# Redesigning a minibinder against a death-on-curing family toxin

The target is a type II toxin-antitoxin system death-on-curing family toxin from Komagataeibacter.

Target sequence: MNEPEFLEVDAVLFLHDCALREYGGAQGIKSADLLHSALDRPLNRYHYADPVPVDLFDIAAAYAFGIAGNHPFNDANKRTGWACCVLFLKANGQNVAITAPDVVERMVALVERKIDETEFAIWLRKHQLP

Starting binder: MTEEELDKAIEKAVEVAKEELRKEFAGFDEDDEDVPDIRYIILAADMLVKGAEIARENGVSKEQVYRAIAKALEKYIRERR

The predicted pose of the binder on its target:
Amino acid sequence: MNEPEFLEVDAVLFLHDCALREYGGAQGIKSADLLHSALDRPLNRYHYADPVPVDLFDIAAAYAFGIAGNHPFNDANKRTGWACCVLFLKANGQNVAITAPDVVERMVALVERKIDETEFAIWLRKHQLP
Amino acid sequence: MTEEELDKAIEKAVEVAKEELRKEFAGFDEDDEDVPDIRYIILAADMLVKGAEIARENGVSKEQVYRAIAKALEKYIRERR
């Protein structure tokens, strides 16, 4: 695949702020190190994809898992993780159509390790729009 | 481009994105669960993509675009209640 457009930290922080505006919650970054680690995960997924190739959905899943799982913010980590997953896909020309209850169920399952990133990516891929 | 022109361009883009989102979720209930949050987040993501394009085409900073998007999205939240 061609090199995708990765998210900049300022876009991630903007989406986090958006998530807080909807439901409220404690503002702020809990750990800058965990945030940087979470944002490195999709880059590593792409750059160290050898010998197994990756697609946009694999990288998007890494955003969802990295942010929601590492818990870099005081609040809204799952919502921010999902938002970054969606933004990455949209920035690279891909959209998904998934109901809110399905998103909540899958994000909880991902964070609780009931499904892994590969299974999450398969689920994303099944819901892609043309 | 002036701040006022940017605000108008972003508000127009929000209205277009809202209409596209409404079509994608036609028949979907507006329950009190996470539905509003998902629509808002998708709208915010759309606006970051469209806003980046506007910034490139008009030579405005990302900070100006983020401010304009945040302003337009606050209106969206108020209207949903």

All structures and outcomes here are computed predictions, not laboratory measurements.

## Phe28Ile + Asp37Ile + Leu48Tyr

The starting binder is the first baseline. Its loop residue Phe28 touches target Thr99. On helix 2, Asp37 meets target Glu22 and Tyr23 and forms a salt bridge with Arg79, while Leu48 nestles among target Ala11, Phe14, Leu15 and Leu87.

The variant ranks far lower. Ile28 still touches Thr99, but Ile37 cannot form the salt bridge and Tyr48 loses Leu15. Lost charge pairing or a crowded hydrophobic patch could be responsible.

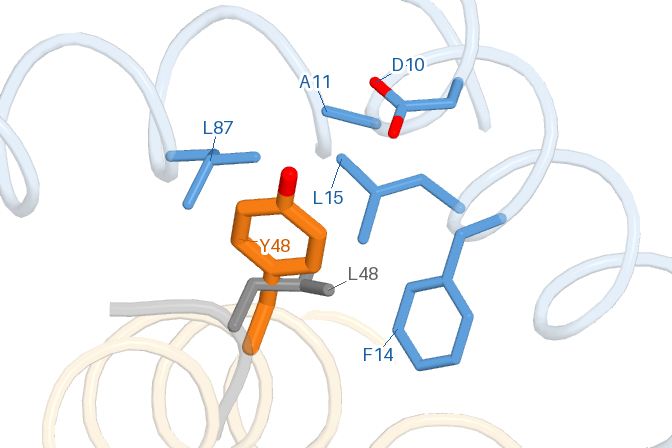
Leu48Tyr, with the old side chain gray, the new one orange, and target Ala11, Phe14, Leu15 and Leu87 blue. In every panel, a dashed line is a polar contact in that particular model; some don't hold up in repeat predictions, and the text doesn't count them.

## Phe28Thr + Asp34Asn + Tyr66Met

Binder Phe28 rests on target Thr99, and binder Asp34 has no stable partner. On helix 3, Tyr66 lies against target Phe14 and hydrogen-bonds to Asp10 and the Ala11 backbone.

Predicted binding is essentially unchanged. Thr28 lets go of the target, while Met66 touches Asp10 and Phe14 without hydrogen bonds, suggesting that those bonds are dispensable.

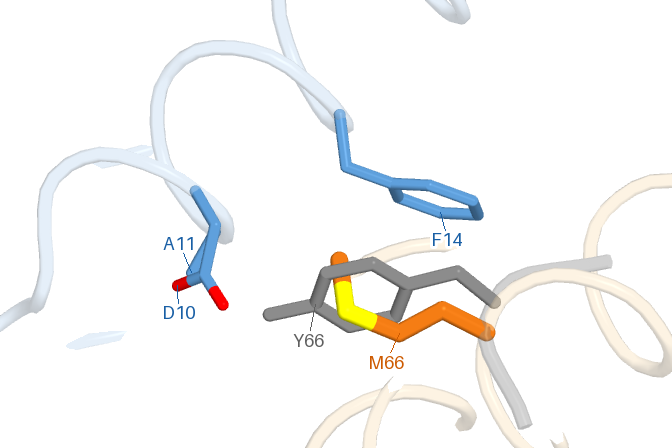
Tyr66Met beside target Asp10, Ala11 and Phe14.

## Phe28Thr + Tyr66Trp + Glu74Phe

Binder Phe28 and Tyr66 change again, now with Glu74, which forms a salt bridge from helix 3 to target Arg21.

This is a much poorer predicted binder. Trp66 contacts target Asp10, Ala11 and Phe14 without hydrogen bonds, and Phe74 only grazes Arg21. Since the previous variant tolerates Thr28, tryptophan's bulk or the lost salt bridge is the likelier cause.

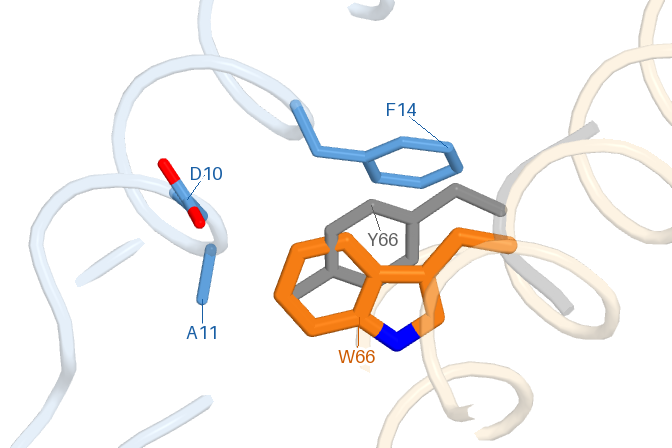
Tyr66Trp with target Asp10, Ala11 and Phe14.

## Ala45Leu + Val49Trp + Tyr66Trp

All these binder side chains grow. On helix 2, Ala45 touches target Leu87 and Val49 touches target Lys90 and Ala91, while Tyr66 sits against target Asp10 and Phe14.

The combination is computed to be strongly unfavorable. The model cannot place the binder reliably, leaving no contacts to interpret. Larger side chains may keep closely fitted helices apart.

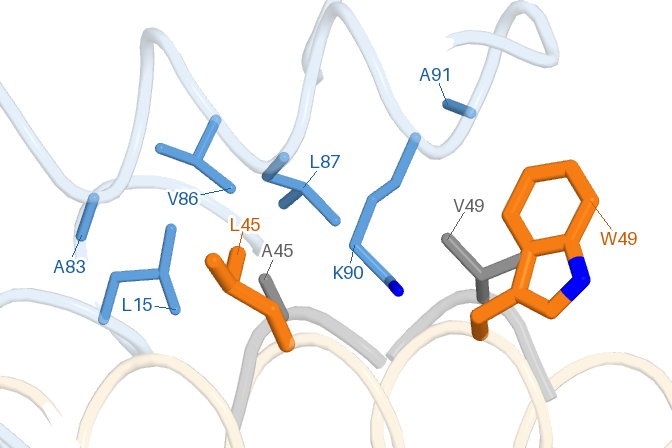
Ala45Leu + Val49Trp near target Val86, Leu87, Lys90 and Ala91.

## Leu73Ile

Leu73, on binder helix 3, lightly brushes target Phe14 and Cys18. With isoleucine, the design is predicted to bind worse.

Ile73 skims target Cys18 and Arg21, and binder Asp37 no longer rests against target Glu22. Branching nearer the backbone may disturb the helix, but these faint contacts explain little.

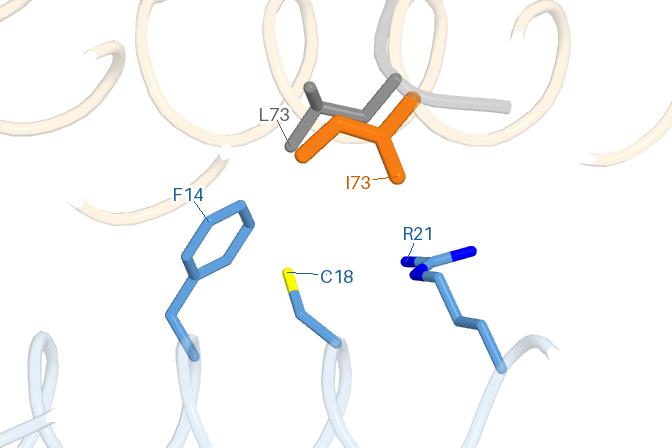
Leu73Ile with target Phe14, Cys18 and Arg21.

## Asp34Ile

Asp34, early in binder helix 2, makes no lasting contact with the target. The variant ranks about level with the baseline. Ile34 finds no partner either, which probably explains why trading charge for hydrophobicity matters so little.

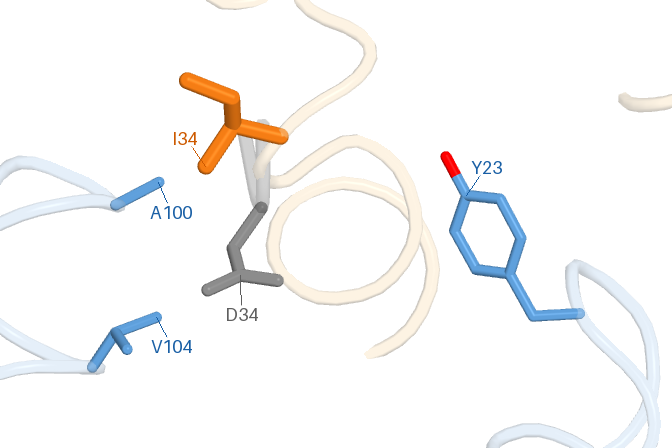
Asp34Ile with target Tyr23, Ala100 and Val104.

## Ile38Lys

Ile38, on binder helix 2, sits against the target's hydrophobic Trp82, Ala100 and Val103. By the model, the lysine variant is about as likely to bind.

Lys38 retains only Ala100. Its flexible hydrocarbon stem may supply enough packing while its charge stays in water.

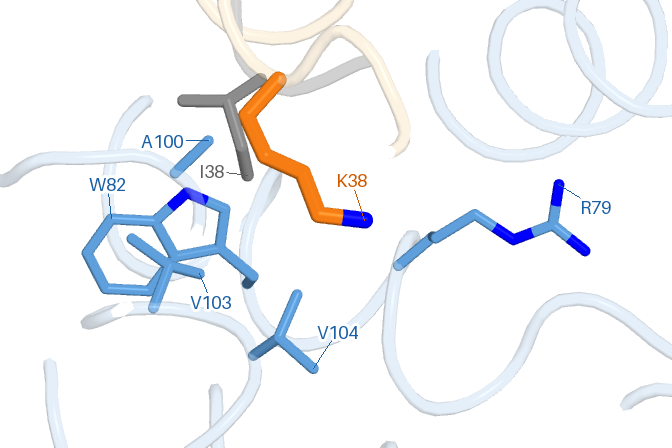
Ile38Lys near target Trp82, Ala100 and Val103.

## Ala70Leu

Ala70, on binder helix 3, touches target Phe14. Enlarging it is computed to be neutral.

Leu70 keeps Phe14 and reaches target Arg21. Binder Pro36 and Asp37 gain contacts with target Tyr23, while binder Tyr66 loses its bond to target Ala11. There seems to be room here, but no net reward for filling it.

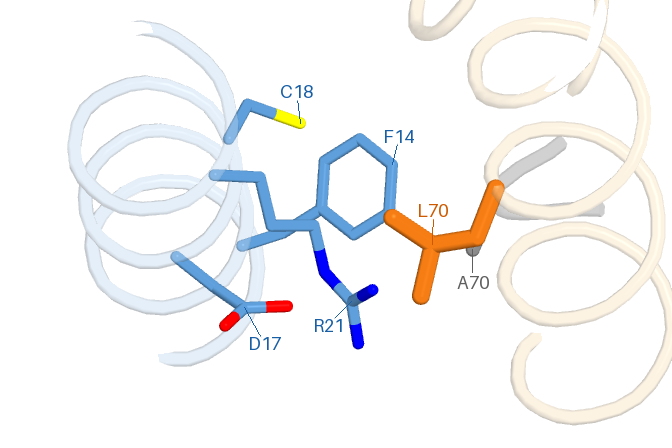
Ala70Leu beside target Phe14 and Arg21.

## Leu48Ile + Lys62Tyr + Glu74Tyr

Binder Leu48 occupies the patch around target Leu15. On helix 3, Lys62 forms salt bridges with target Glu8 and Asp10, as Glu74 does with target Arg21.

The variant ranks lower. Ile48 keeps leucine's partners, Tyr62 disengages, and Tyr74 hydrogen-bonds to target Asp17 and Arg21. Binder Tyr66 also slips off target Phe14. The new hydrogen bonds may not repay the lost salt bridges, though no change is isolated.

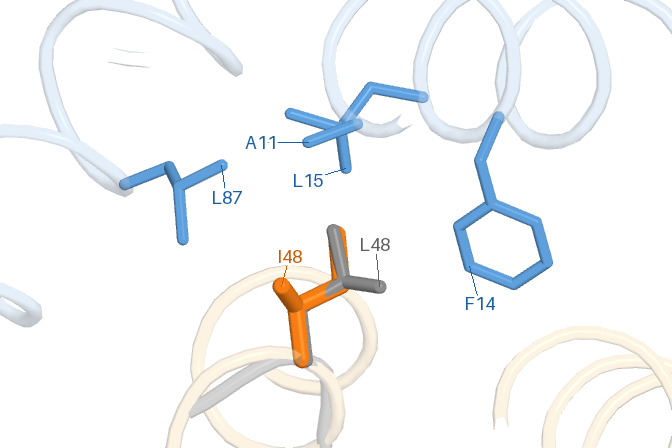
Leu48Ile among target Ala11, Phe14, Leu15 and Leu87.

## Ile69His

Ile69, on binder helix 3, leans on target Phe14. Histidine makes the design far less likely to bind, by the model.

No reliable arrangement of the complex emerges. A polar ring plausibly suits neither the hydrophobic face of Phe14 nor the packing between the binder's own helices.

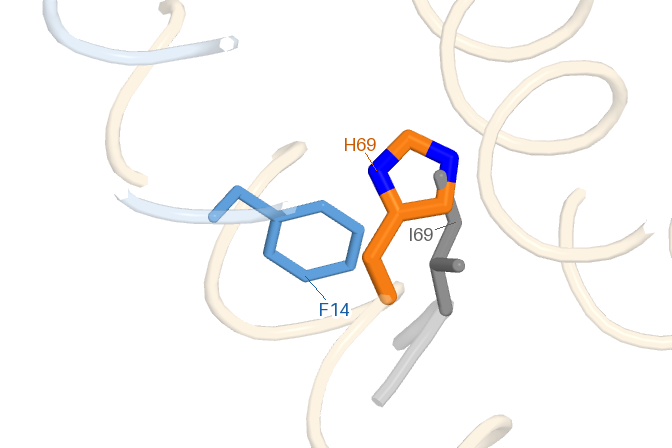
Ile69His beside target Phe14.

## Lys23Arg + Phe28Gln + Ile42Asn

The baseline is still the starting binder. Its Lys23, on helix 1, has no regular target partner, Phe28 touches target Thr99, and Ile42, on helix 2, just reaches target Val86 and Lys90.

This variant is predicted to bind far better and becomes the baseline. Gln28 keeps Thr99 and hydrogen-bonds to the backbone of target Ile98 and Ala100. Asn42 hydrogen-bonds to target Trp82 and rests on Val86, while Arg23 stays unengaged. Elsewhere, binder Ile38 gains target Val104, and binder Asp46 loses its salt bridge to Lys90.

The amides probably help by satisfying polar groups beside a hydrophobic surface, but credit cannot be divided among the changes.

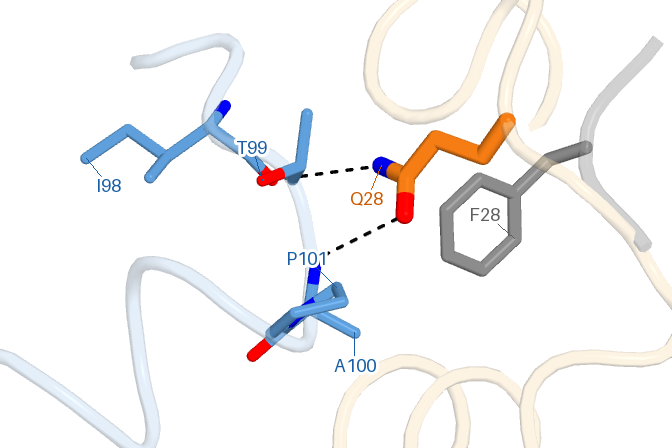
Phe28Gln alongside target Ile98, Thr99, Ala100 and Pro101.

## Glu24His + Asp37Gly + Ile69Met

In the new baseline, Glu24 on helix 1 forms a salt bridge with target Lys90. Binder Asp37 meets target Tyr23 through packing and a backbone hydrogen bond, and binder Ile69 touches target Phe14.

The variant ranks much lower. His24 disengages, Gly37 trades Tyr23 for a backbone bond to target Glu22, and Met69 scarcely reaches Phe14. Binder Gln28 also loosens its hold. Any of these could contribute, as could glycine's tendency to destabilize helices.

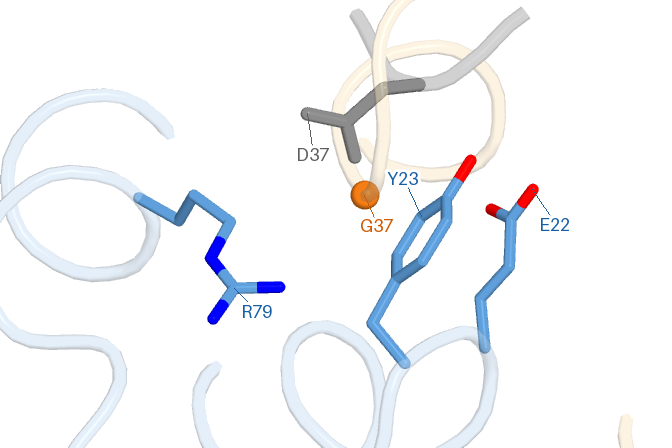
Asp37Gly with target Glu22, Tyr23 and Arg79.

## Gln28Val + Pro36Val + Asp46Gln

Binder Gln28 bonds to the target backbone at Ile98 and Ala100. On helix 2, Pro36 brushes target Tyr23 and Asp46 touches target Lys90.

The result is a poorer predicted binder. Val28 loses contact, Val36 grazes target Glu22, and Gln46 hydrogen-bonds to Lys90. Valine's side chain cannot replace the hydrogen bonds of Gln28, a plausible cause that is not tested alone.

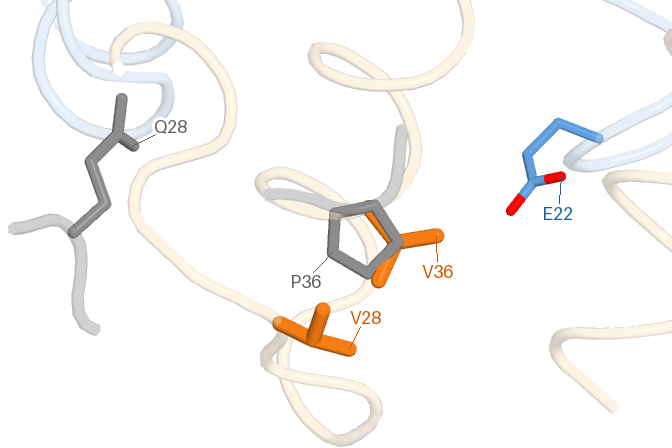
Gln28Val + Pro36Val with target Glu22, the old binder overlaid on the new pose.

## Ile38Phe

Binder Ile38 now lies against target Ala100, Val103 and Val104. Phenylalanine here is computed to be unfavorable.

The ring keeps those partners and adds target Arg79 and Trp82, but binder Asp34 loses target Val104 and binder Asp37 stops packing against target Tyr23. The added bulk may win contacts by displacing its neighbors.

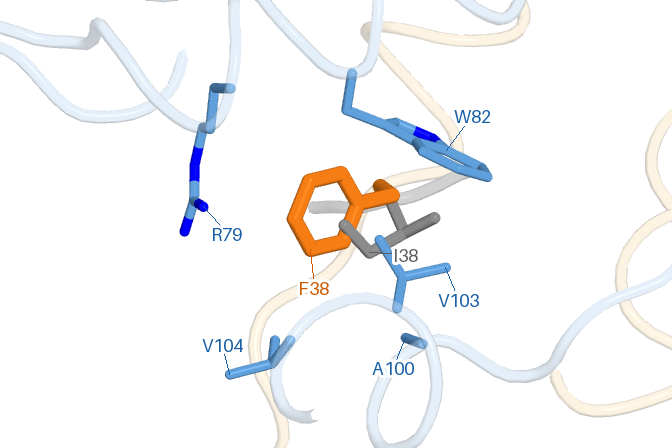
Ile38Phe among target Arg79, Trp82, Ala100, Val103 and Val104.

## Glu33Pro

Glu33, near the start of binder helix 2, has no persistent target contact. The proline variant ranks higher and is carried forward as the baseline.

Pro33 only grazes target Tyr23. Farther away, the salt bridge to target Lys90 passes from binder Glu24 to Asp46, and binder Ile77 and Arg80 settle against target Arg21 and Glu22, respectively. Proline often suits a helix's first turn, so the benefit may come from a steadier backbone.

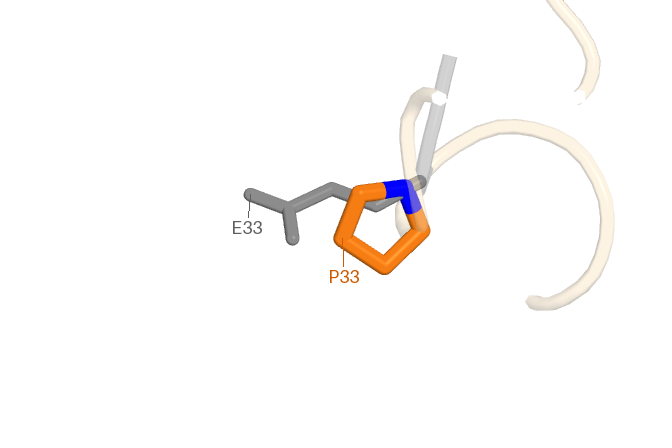
Glu33Pro, with no target residue near enough to draw.

## Ile41Leu

Ile41, on binder helix 2, contacts target Ala19, Arg79 and Ala83. Leucine leaves predicted binding about the same, and the baseline stands.

Leu41 exchanges Ala83 for target Trp82, and other contacts come and go. A similarly sized hydrophobic side chain apparently serves equally well.

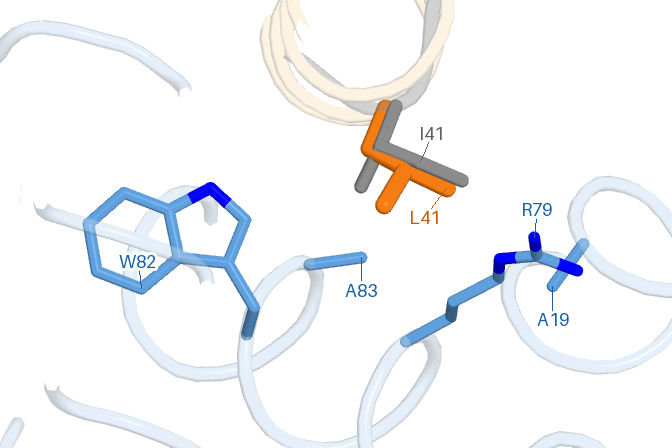
Ile41Leu with target Ala19, Arg79, Trp82 and Ala83.

## The final design and what the target wants

The best design carries Lys23Arg + Phe28Gln + Glu33Pro + Ile42Asn and is predicted to bind far better than the start, with a confidently modelled interface.

Final binder: MTEEELDKAIEKAVEVAKEELRREFAGQDEDDPDVPDIRYINLAADMLVKGAEIARENGVSKEQVYRAIAKALEKYIRERR

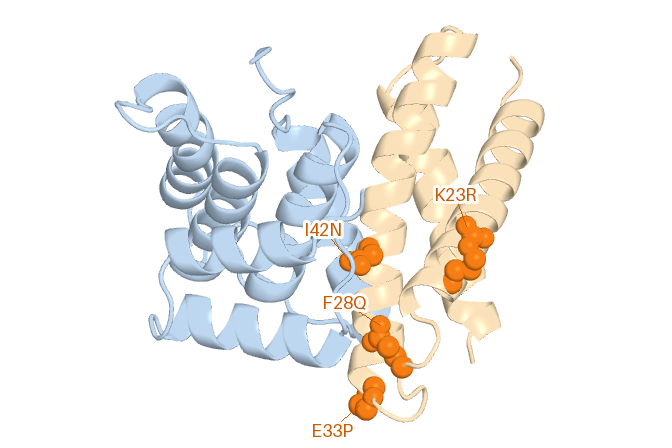
The whole final complex, with the target pale blue, the binder pale orange and the changed side chains as orange spheres.

The predictions favor a closely fitted hydrophobic center. On binder helix 2, Ile41, Ala44, Ala45, Leu48 and Val49 cover the target surface around Leu15, Cys18, Ala83 and Leu87. On helix 3, Tyr66, Ile69 and Ala70 surround target Phe14. Leucine is tolerated at binder positions 41 and 70, as is lysine at 38.

Around this center, the model prefers matched polar groups: binder Gln28 bonding to the backbone of target Ala100, and binder Asn42 to target Trp82, although their benefit appears only jointly and alongside Arg23. Binder Asp37, Asp46, Lys62 and Arg80 complement the charges of target Arg79, Lys90, Glu8/Asp10 and Glu22, respectively. Proline is favored at binder position 33, probably for its shape.

The predictions argue most directly against histidine at binder position 69, phenylalanine at 38 and isoleucine at 73. With less certainty, because the changes come in groups, they also discourage bulkier residues at 45, 48, 49 and 66, and removing the charges at 37, 62 and 74.